# Mutations at the interface of a minibinder with CheW

The surface that the binder covers on CheW, a chemotaxis coupling protein from Bacillota, consists mainly of β-strands bordered by short helices and loops. The binder, a 94-residue miniprotein, meets it with its second and third helices and the loop between them. All structures are predicted, and every outcome is computed from them rather than measured.

Target sequence: MSVQLVVFALGTDEYGIDISTINGILRAKKFKIQSLPDTDKSIEGIINLRGQINYIFNLRTKFNLVKKEFLEESKFIMLNVNGSTTGCIVDEVTDIVKLDDQDIQLAPEFINTCSSSYITGIGKLEDRMIIILDPQKIFAKEINLIE

Starting binder sequence: QSRRERIFRFLLRKLEEFLKKQGVSAEKKKELERTFELLFELGDFDEDFDEEDARDFLDLMERYFLNNMGLDADAIKKFFEELFDEVIDRFFNQ

Predicted structure:
Amino acid sequence: MSVQLVVFALGTDEYGIDISTINGILRAKKFKIQSLPDTDKSIEGIINLRGQINYIFNLRTKFNLVKKEFLEESKFIMLNVNGSTTGCIVDEVTDIVKLDDQDIQLAPEFINTCSSSYITGIGKLEDRMIIILDPQKIFAKEINLIE
Amino acid sequence: QSRRERIFRFLLRKLEEFLKKQGVSAEKKKELERTFELLFELGDFDEDFDEEDARDFLDLMERYFLNNMGLDADAIKKFFEELFDEVIDRFFNQ
């Protein structure tokens, strides 16, 4: 069995999300993000996408990484989370990869103290390691607070 | 037909020609064309599709080819460089 991942960068680290859960890969530069007062810090703001308001989350903030200004190559990855479209901003989309089960080391088997339930596993591709994320879990808390 | 649809069809035709020239198996060709279609759909290439959208899409496809095809890297790079030039010439320059 295999999975196809959209691979993206946050700094020097690479992350992957199953392409089947992705609704869009958009140039962040084309949109104006409007900040929302008094909201969770991981919520960067909202954008207008074809007349629909979409929340944009900042994964650097979610992962407690140093926050950086958006880059020319920054992208929004738009995700389908529980029937709603939610986006996140990333530094760059770097690859599309296909991984078989043998290329993936599942998180529960090898990370017994991991508190990050949204990590599905680690994909191994030659000399690269890709942290595989479960989009349904990344923003579960934040989406509940908005509702 | 929209410009987006015309660009999609142009790119798909060029991709098929390149894969045939490279002798890629029918199964692999079909997989690559499906991935191309998915990525093009995800890119939100509306009527306001611009040169930077084209560059971003083709750069991602080139990276995908280099990492996933086992083909000659120089041939892949030349193909995508020429393809970008053709897209600009046909759809963005008068």
């Amino acid at each position: 069995m295999s999975v196809q991942l959209v691979v993206f960068a946050l700094g020097t680290d690479e992350y992957g999300i199953d392409i089947s859960t992705i609704n869009g890969i958009l140039r962040a530069k084309k949109f104006k993000i409007q900040s929302l007062p008094d909201t969770d810090k991981s919520i960067e703001g909202i954008i207008n996408l074809r007349g629909q308001i979409n929340y944009i989350f900042n994964l650097r903030t979610k992962f407690n990484l140093v926050k950086k200004e958006f880059l020319e190559e920054s992208k929004f990855i738009m995700l389908n989370v529980n029937g709603s479209t939610t986006g996140c901003i990333v530094d760059e989309v770097t690859d599309i990869v296909k991984l078989d089960d043998q290329d993936i080391q599942l998180a529960p088997e090898f990370i017994n103290t991991c508190s990050s339930s949204y990590i599905t596993g680690i994909g191994k591709l030659e000399d690269r390691m890709i942290i595989i994320l479960d989009p349904q879990k990344i923003f579960a808390k934040e989406i509940n607070l908005i509702e | 037909q929209s410009r987006r649809e015309r660009i999609f069809r142009f790119l798909l035709r060029k991709l098929e020609e390149f894969l045939k020239k490279q002798g890629v198996s029918a199964e692999k060709k079909k997989e690559l064309e499906r991935t191309f279609e998915l990525l093009f759909e995800l890119g939100d290439f509306d009527e306001d599709f611009d040169e930077e959208d084209a560059r971003d899409f083709l750069d991602l496809m080139e990276r995908y080819f280099l990492n996933n095809m086992g083909l000659d890297a120089d041939a892949i790079k030349k193909f995508f460089e020429e393809l970008f030039d053709e897209v600009i010439d046909r759809f963005f320059n008068q």

Each mutant is built on and compared with the parent sequence, meaning the best design up to that point. Mutated positions always belong to the binder.

## Helix 2 and the ends of helix 3

The first mutant changes L to I at position 42 and D to N at position 50. L42 rests against target I19 and I22 through I25, with a backbone hydrogen bond to I25, while D50 forms a salt bridge with target R27. Predicted affinity decreases. I42 keeps the leucine's contacts, but N50 only grazes R27, so the lost charge is a plausible cause, though isoleucine may also fit less well.

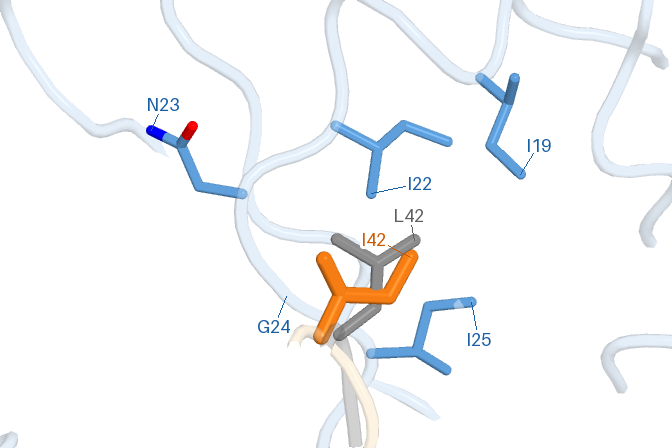
L to I at position 42 beside target I19 and I22 through I25, with the old side chain gray, the new one orange and target residues blue. Throughout, dashed lines are the polar contacts of just the one model drawn; the text follows the consensus of the predictions, so the two can differ.

Next come E to G at position 41, which has no stable target contact, and N to R at position 67, which hydrogen-bonds to target D95. Predicted affinity increases, and both mutations enter the parent sequence. R67 forms a salt bridge with D95 despite the nearby positive charge of target R128, and binder Y64 gains a hydrogen bond to target Q4. G41 makes no contact, so the new charge pair is the likelier contributor, although neither mutation is tested alone.

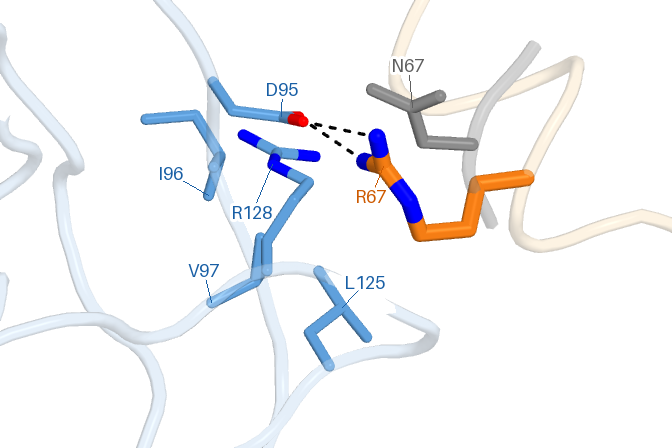
N to R at position 67, with target D95, I96, V97, L125 and R128.

E to R at position 52 is paired with R to Q at position 67. E52 forms salt bridges with target R27 and K29 but lies near target E72; R67 pairs with target D95. Predicted affinity is essentially unchanged, so the parent sequence stays. R52 bridges to E72, and Q67 hydrogen-bonds to D95. Each position finds an alternative polar interaction, which may explain the tolerance.

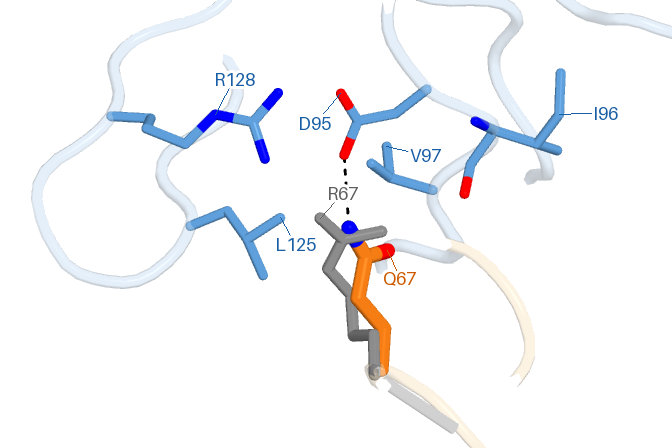
R to Q at position 67, with target D95, I96, V97, L125 and R128.

Another mutant introduces L to Y at position 42 and R to F at position 67, replacing the leucine beside target I25 and the arginine paired with target D95. The result is a decrease in predicted affinity. Y42 merely brushes target N23 and lacks the backbone bond, while F67 lies against D95 without balancing its charge. Either loss could be responsible.

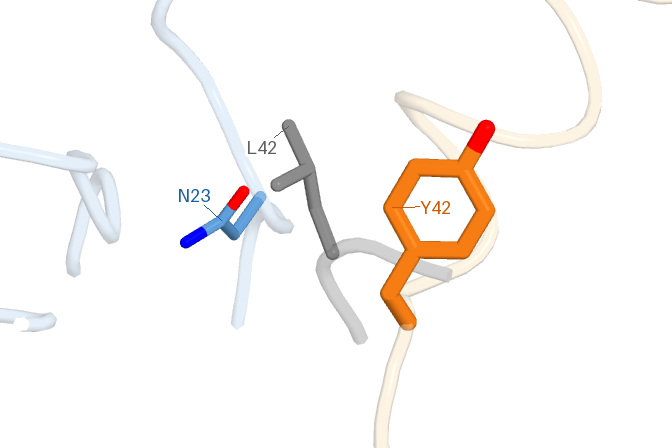
L to Y at position 42 near target N23, with the old binder superimposed on the new pose.

## The connecting loop and its flanking helices

E to Q at position 17, away from the interface, accompanies F to I at position 45. F45 contacts target N23, G24, L26 and L49, and its backbone hydrogen-bonds to target R50. Predicted affinity holds steady. I45 touches target L26, L49 and M78, and binder E47 gains a salt bridge with R50. A smaller hydrophobic side chain appears adequate here.

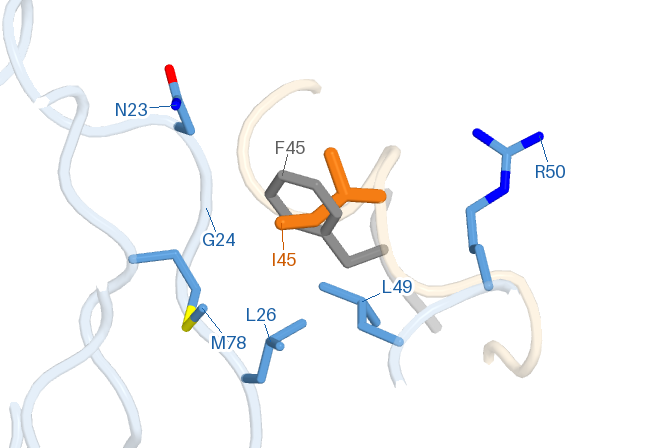
F to I at position 45, with target N23, G24, L26, L49, R50 and M78.

The following mutant carries E to Y at position 52, which bridges to target R27 and K29, and L to Q at position 60, which lies against target V93, D95 and I96. Predicted affinity stays about the same. The binder shifts, leaving Y52 in marginal contact with R27 and Q60 hydrogen-bonded to the V93 backbone. New contacts, including binder L38 against I96, may offset the losses.

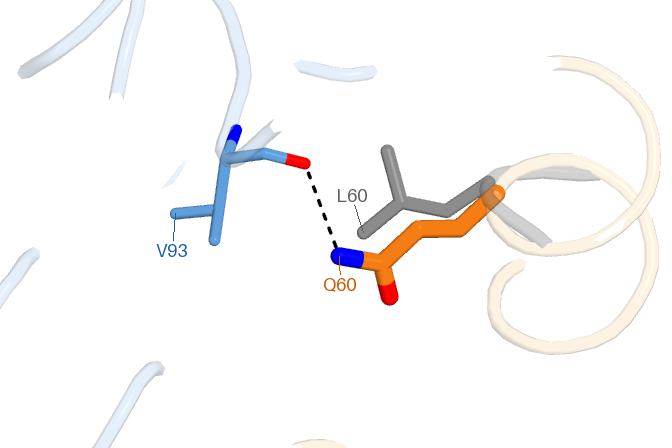
L to Q at position 60 near target V93, with the old binder superimposed on the new pose.

L to A at position 38 is combined with E to V at position 52. L38 only skims target Q4 and I19, whereas E52 pairs with target R27 and K29. There is no appreciable change in predicted affinity. A38 makes no stable contact, and V52 still leans on R27. With these results taken together, the negative charge at 52 looks dispensable.

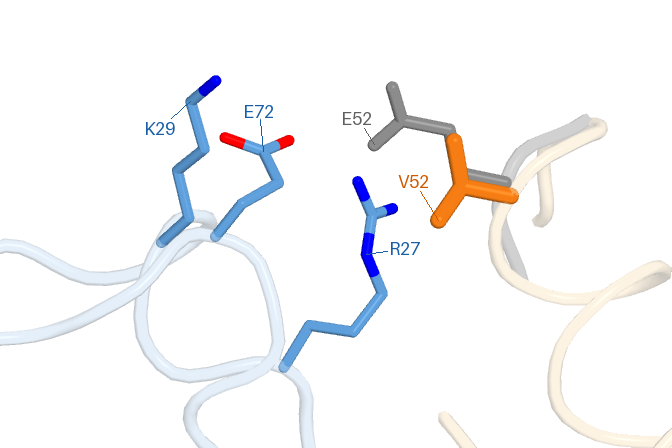
E to V at position 52, with target R27, K29 and E72.

L to Y at position 42, the site backbone-bonded to target I25, returns with F to P at position 49, which has no stable target contact. Predicted affinity decreases. Y42 retains only target N23, and P49 lightly touches target K30. Tyrosine is probably too bulky to let the backbones meet, although proline may also disturb the loop.

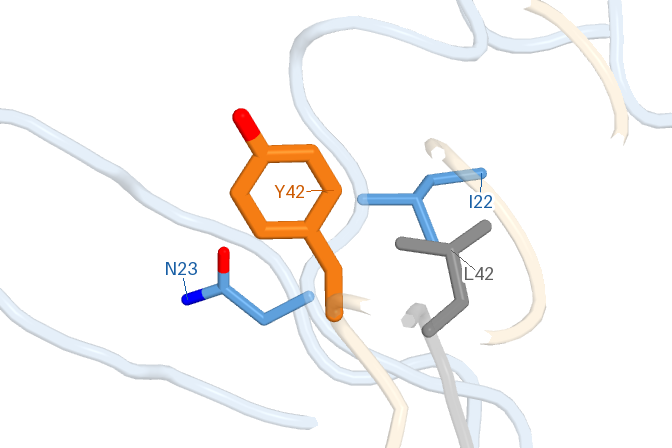
L to Y at position 42 near target I22 and N23, with the old binder superimposed on the new pose.

F to I at position 45, beside target L26 and L49, is now paired with R to K at position 90, outside the interface in helix 4. Predicted affinity is comparable to that of the parent sequence. I45 contacts target L49 and M78 and keeps the backbone bond to target R50, while K90 touches no target residue. The hydrophobic patch again seems to accept either side chain.

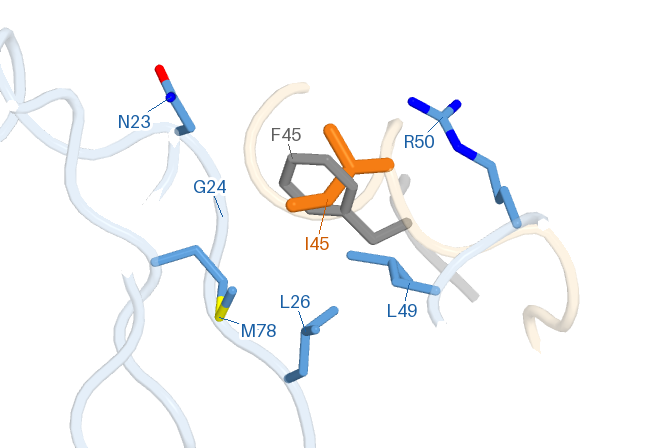
F to I at position 45, shown against target N23, G24, L26, L49, R50 and M78.

A further mutant joins L to K at position 38, in glancing contact with target Q4 and I19, to F to I at position 45, on the patch around target L26. Predicted affinity increases, and both mutations are carried forward. K38 settles against I19, I45 only brushes target R50, and binder R67 gains a hydrogen bond to the target I96 backbone. Because isoleucine at 45 is neutral with other partners, the gain probably involves K38, whose long aliphatic stem can cover I19 while its charge stays solvated.

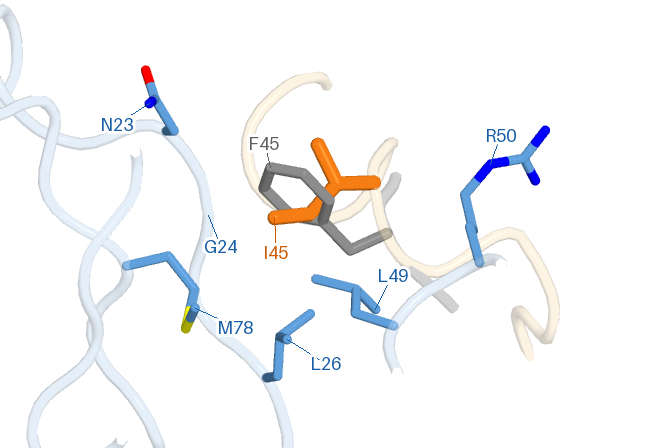
F to I at position 45 in the K38 mutant, with target N23, G24, L26, L49, R50 and M78.

## Helix 3 and its partners in helix 2

L to F at position 60 and Y to W at position 64 are made together. L60 contacts target V93 and D95; Y64 hydrogen-bonds to target Q4 and rests on target I96. Predicted affinity remains level, and neither mutation is kept. F60 spans target V93 through I96, and W64 hydrogen-bonds to the I96 backbone. However, binder E31 and T35 lose their bonds to target K98 and Q4, perhaps cancelling the benefit of broader packing.

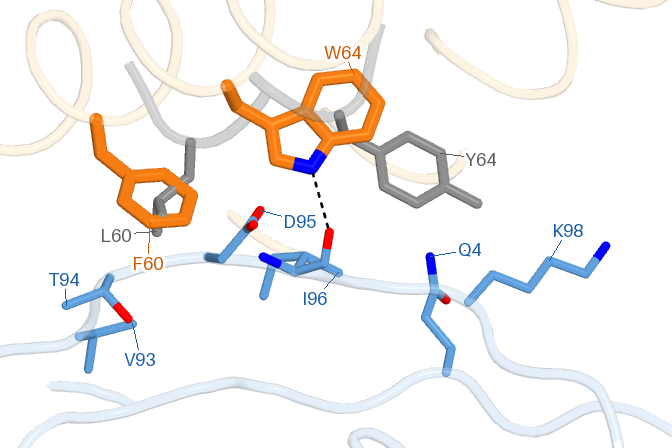
L to F at position 60 and Y to W at position 64, with target Q4, V93 through I96 and K98.

E to K at position 31 and D to E at position 53 alter two salt-bridging residues: E31 pairs with target K98, and D53 with target R27 and K30. Predicted affinity decreases sharply. K31 places a positive charge beside K98, E53 has no stable contact, and binder D50 loses its bridge to R27. Both repulsion and a longer acid that no longer fits the charge network could contribute.

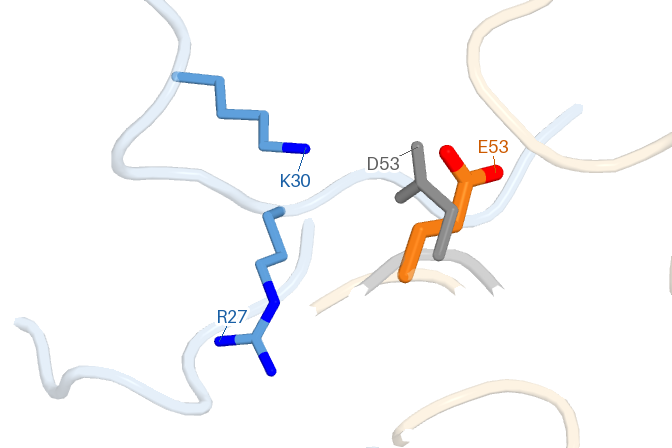
D to E at position 53, with target R27 and K30.

D to L at position 56 comes with N to E at position 68. D56 forms a salt bridge with target K75, and N68 makes slight contact with target K98. Predicted affinity increases, making this mutant the parent sequence. L56 lies against K75, binder F57 gains contact with target I25, and binder Y64 with K98. E68 remains peripheral. Nonpolar packing along the lysine may be worth more than the salt bridge, though E68 could help through longer-range attraction.

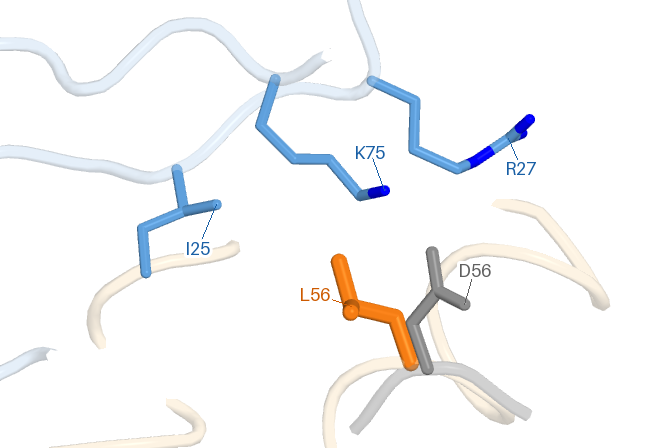
D to L at position 56, with target I25, R27 and K75.

E to I at position 31, the partner of target K98, is tested with L to Y at position 42, which sits against target I19, I22, G24 and I25. A large decrease in predicted affinity follows. I31 only grazes target Q4, and Y42 only target N23. Losing the salt bridge probably compounds the loss of the backbone bond seen in each tyrosine mutant.

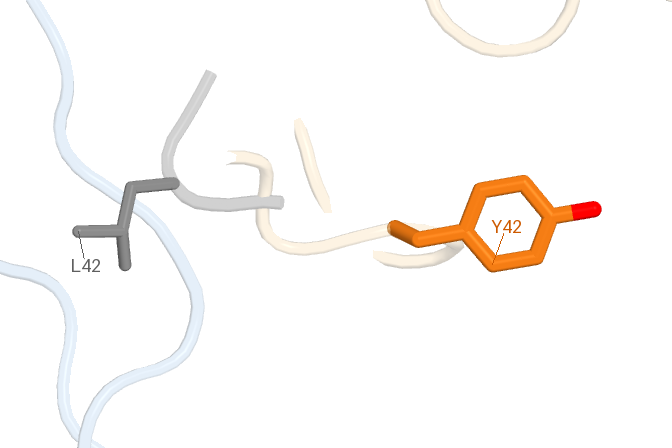
L to Y at position 42, with the old binder superimposed on the new pose.

L to I at position 42, beside target I25, is combined with R to Y at position 67. R67 bridges to target D95, hydrogen-bonds to the target I96 backbone and touches target L125. Predicted affinity decreases steeply. Y67 lies on target I96 and V97 without those polar bonds, and I42 is displaced to target R50. Since isoleucine keeps its place in the first mutant, the displacement may reflect the combination rather than I42 alone.

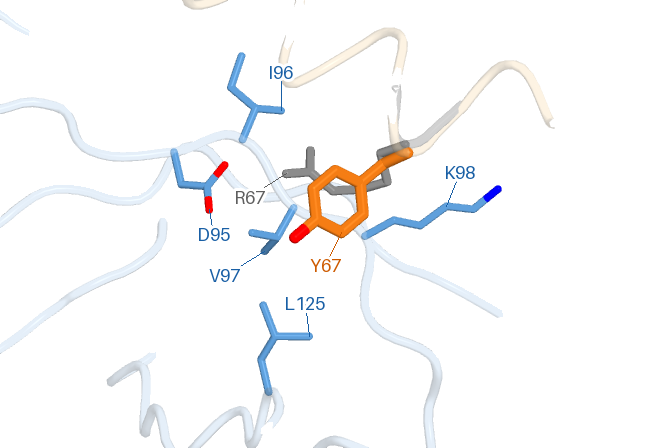
R to Y at position 67 with target D95 through K98 and L125, the old binder superimposed on the new pose.

L to S at position 56 and L to Q at position 60 replace leucines that contact target K75 and target V93 and D95, respectively. Predicted affinity decreases. S56 makes no stable contact, and Q60 only skims target V93 through I96. Glutamine at 60 is tolerated in an earlier, shifted pose, so the cost may come from serine or from losing both nonpolar side chains together.

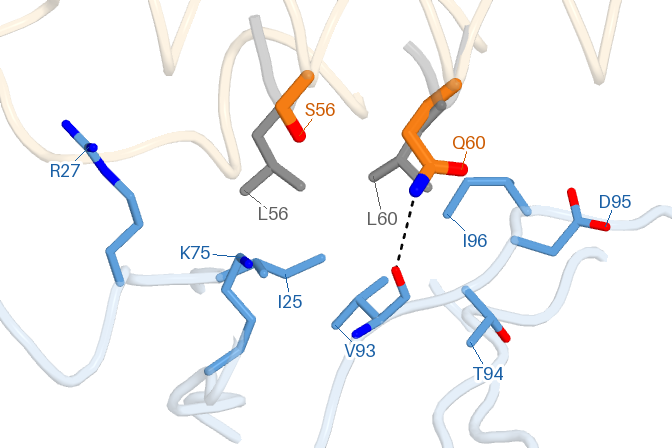
L to S at position 56 and L to Q at position 60, with target I25, R27, K75 and V93 through I96.

## The whole interface

The best design carries K38, G41, I45, L56, R67 and E68. Its predicted affinity is far higher than that of the starting binder, and its interface is modelled with confidence.

Final binder sequence: QSRRERIFRFLLRKLEEFLKKQGVSAEKKKELERTFEKLFGLGDIDEDFDEEDARLFLDLMERYFLREMGLDADAIKKFFEELFDEVIDRFFNQ

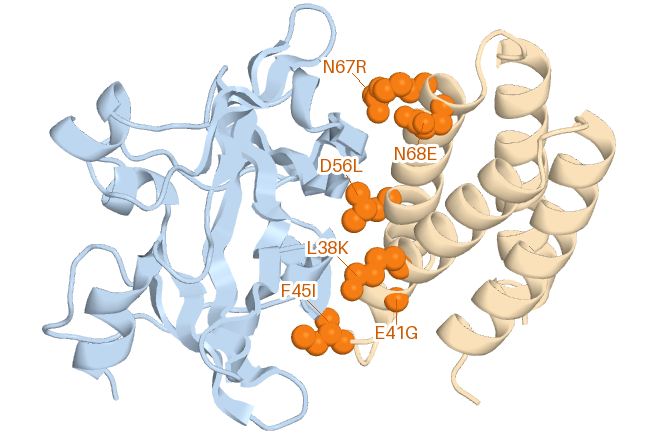
The final complex, with the target pale blue, the binder pale orange and side chains that differ from the start as orange spheres.

Although all mutations are tested in pairs, the predictions favor a consistent pattern. Leucine at binder position 42 nestles beside target I19 and allows a backbone hydrogen bond to target I25. Around it, they favor lysine at 38, isoleucine or phenylalanine at 45, leucine at 56 against target K75, and leucine or phenylalanine at 60. The preferred charges complement the target: glutamate at 31 for K98, aspartates at 50 and 53 for R27 and K30, and arginine at 67 for D95, where glutamine is tolerated in one pairing. Position 52 accepts varied side chains.

The predictions disfavor mutants that replace L42, especially with tyrosine, put an aromatic residue at 67, remove the acid at 31 or 50, lengthen the acid at 53, or make both 56 and 60 polar.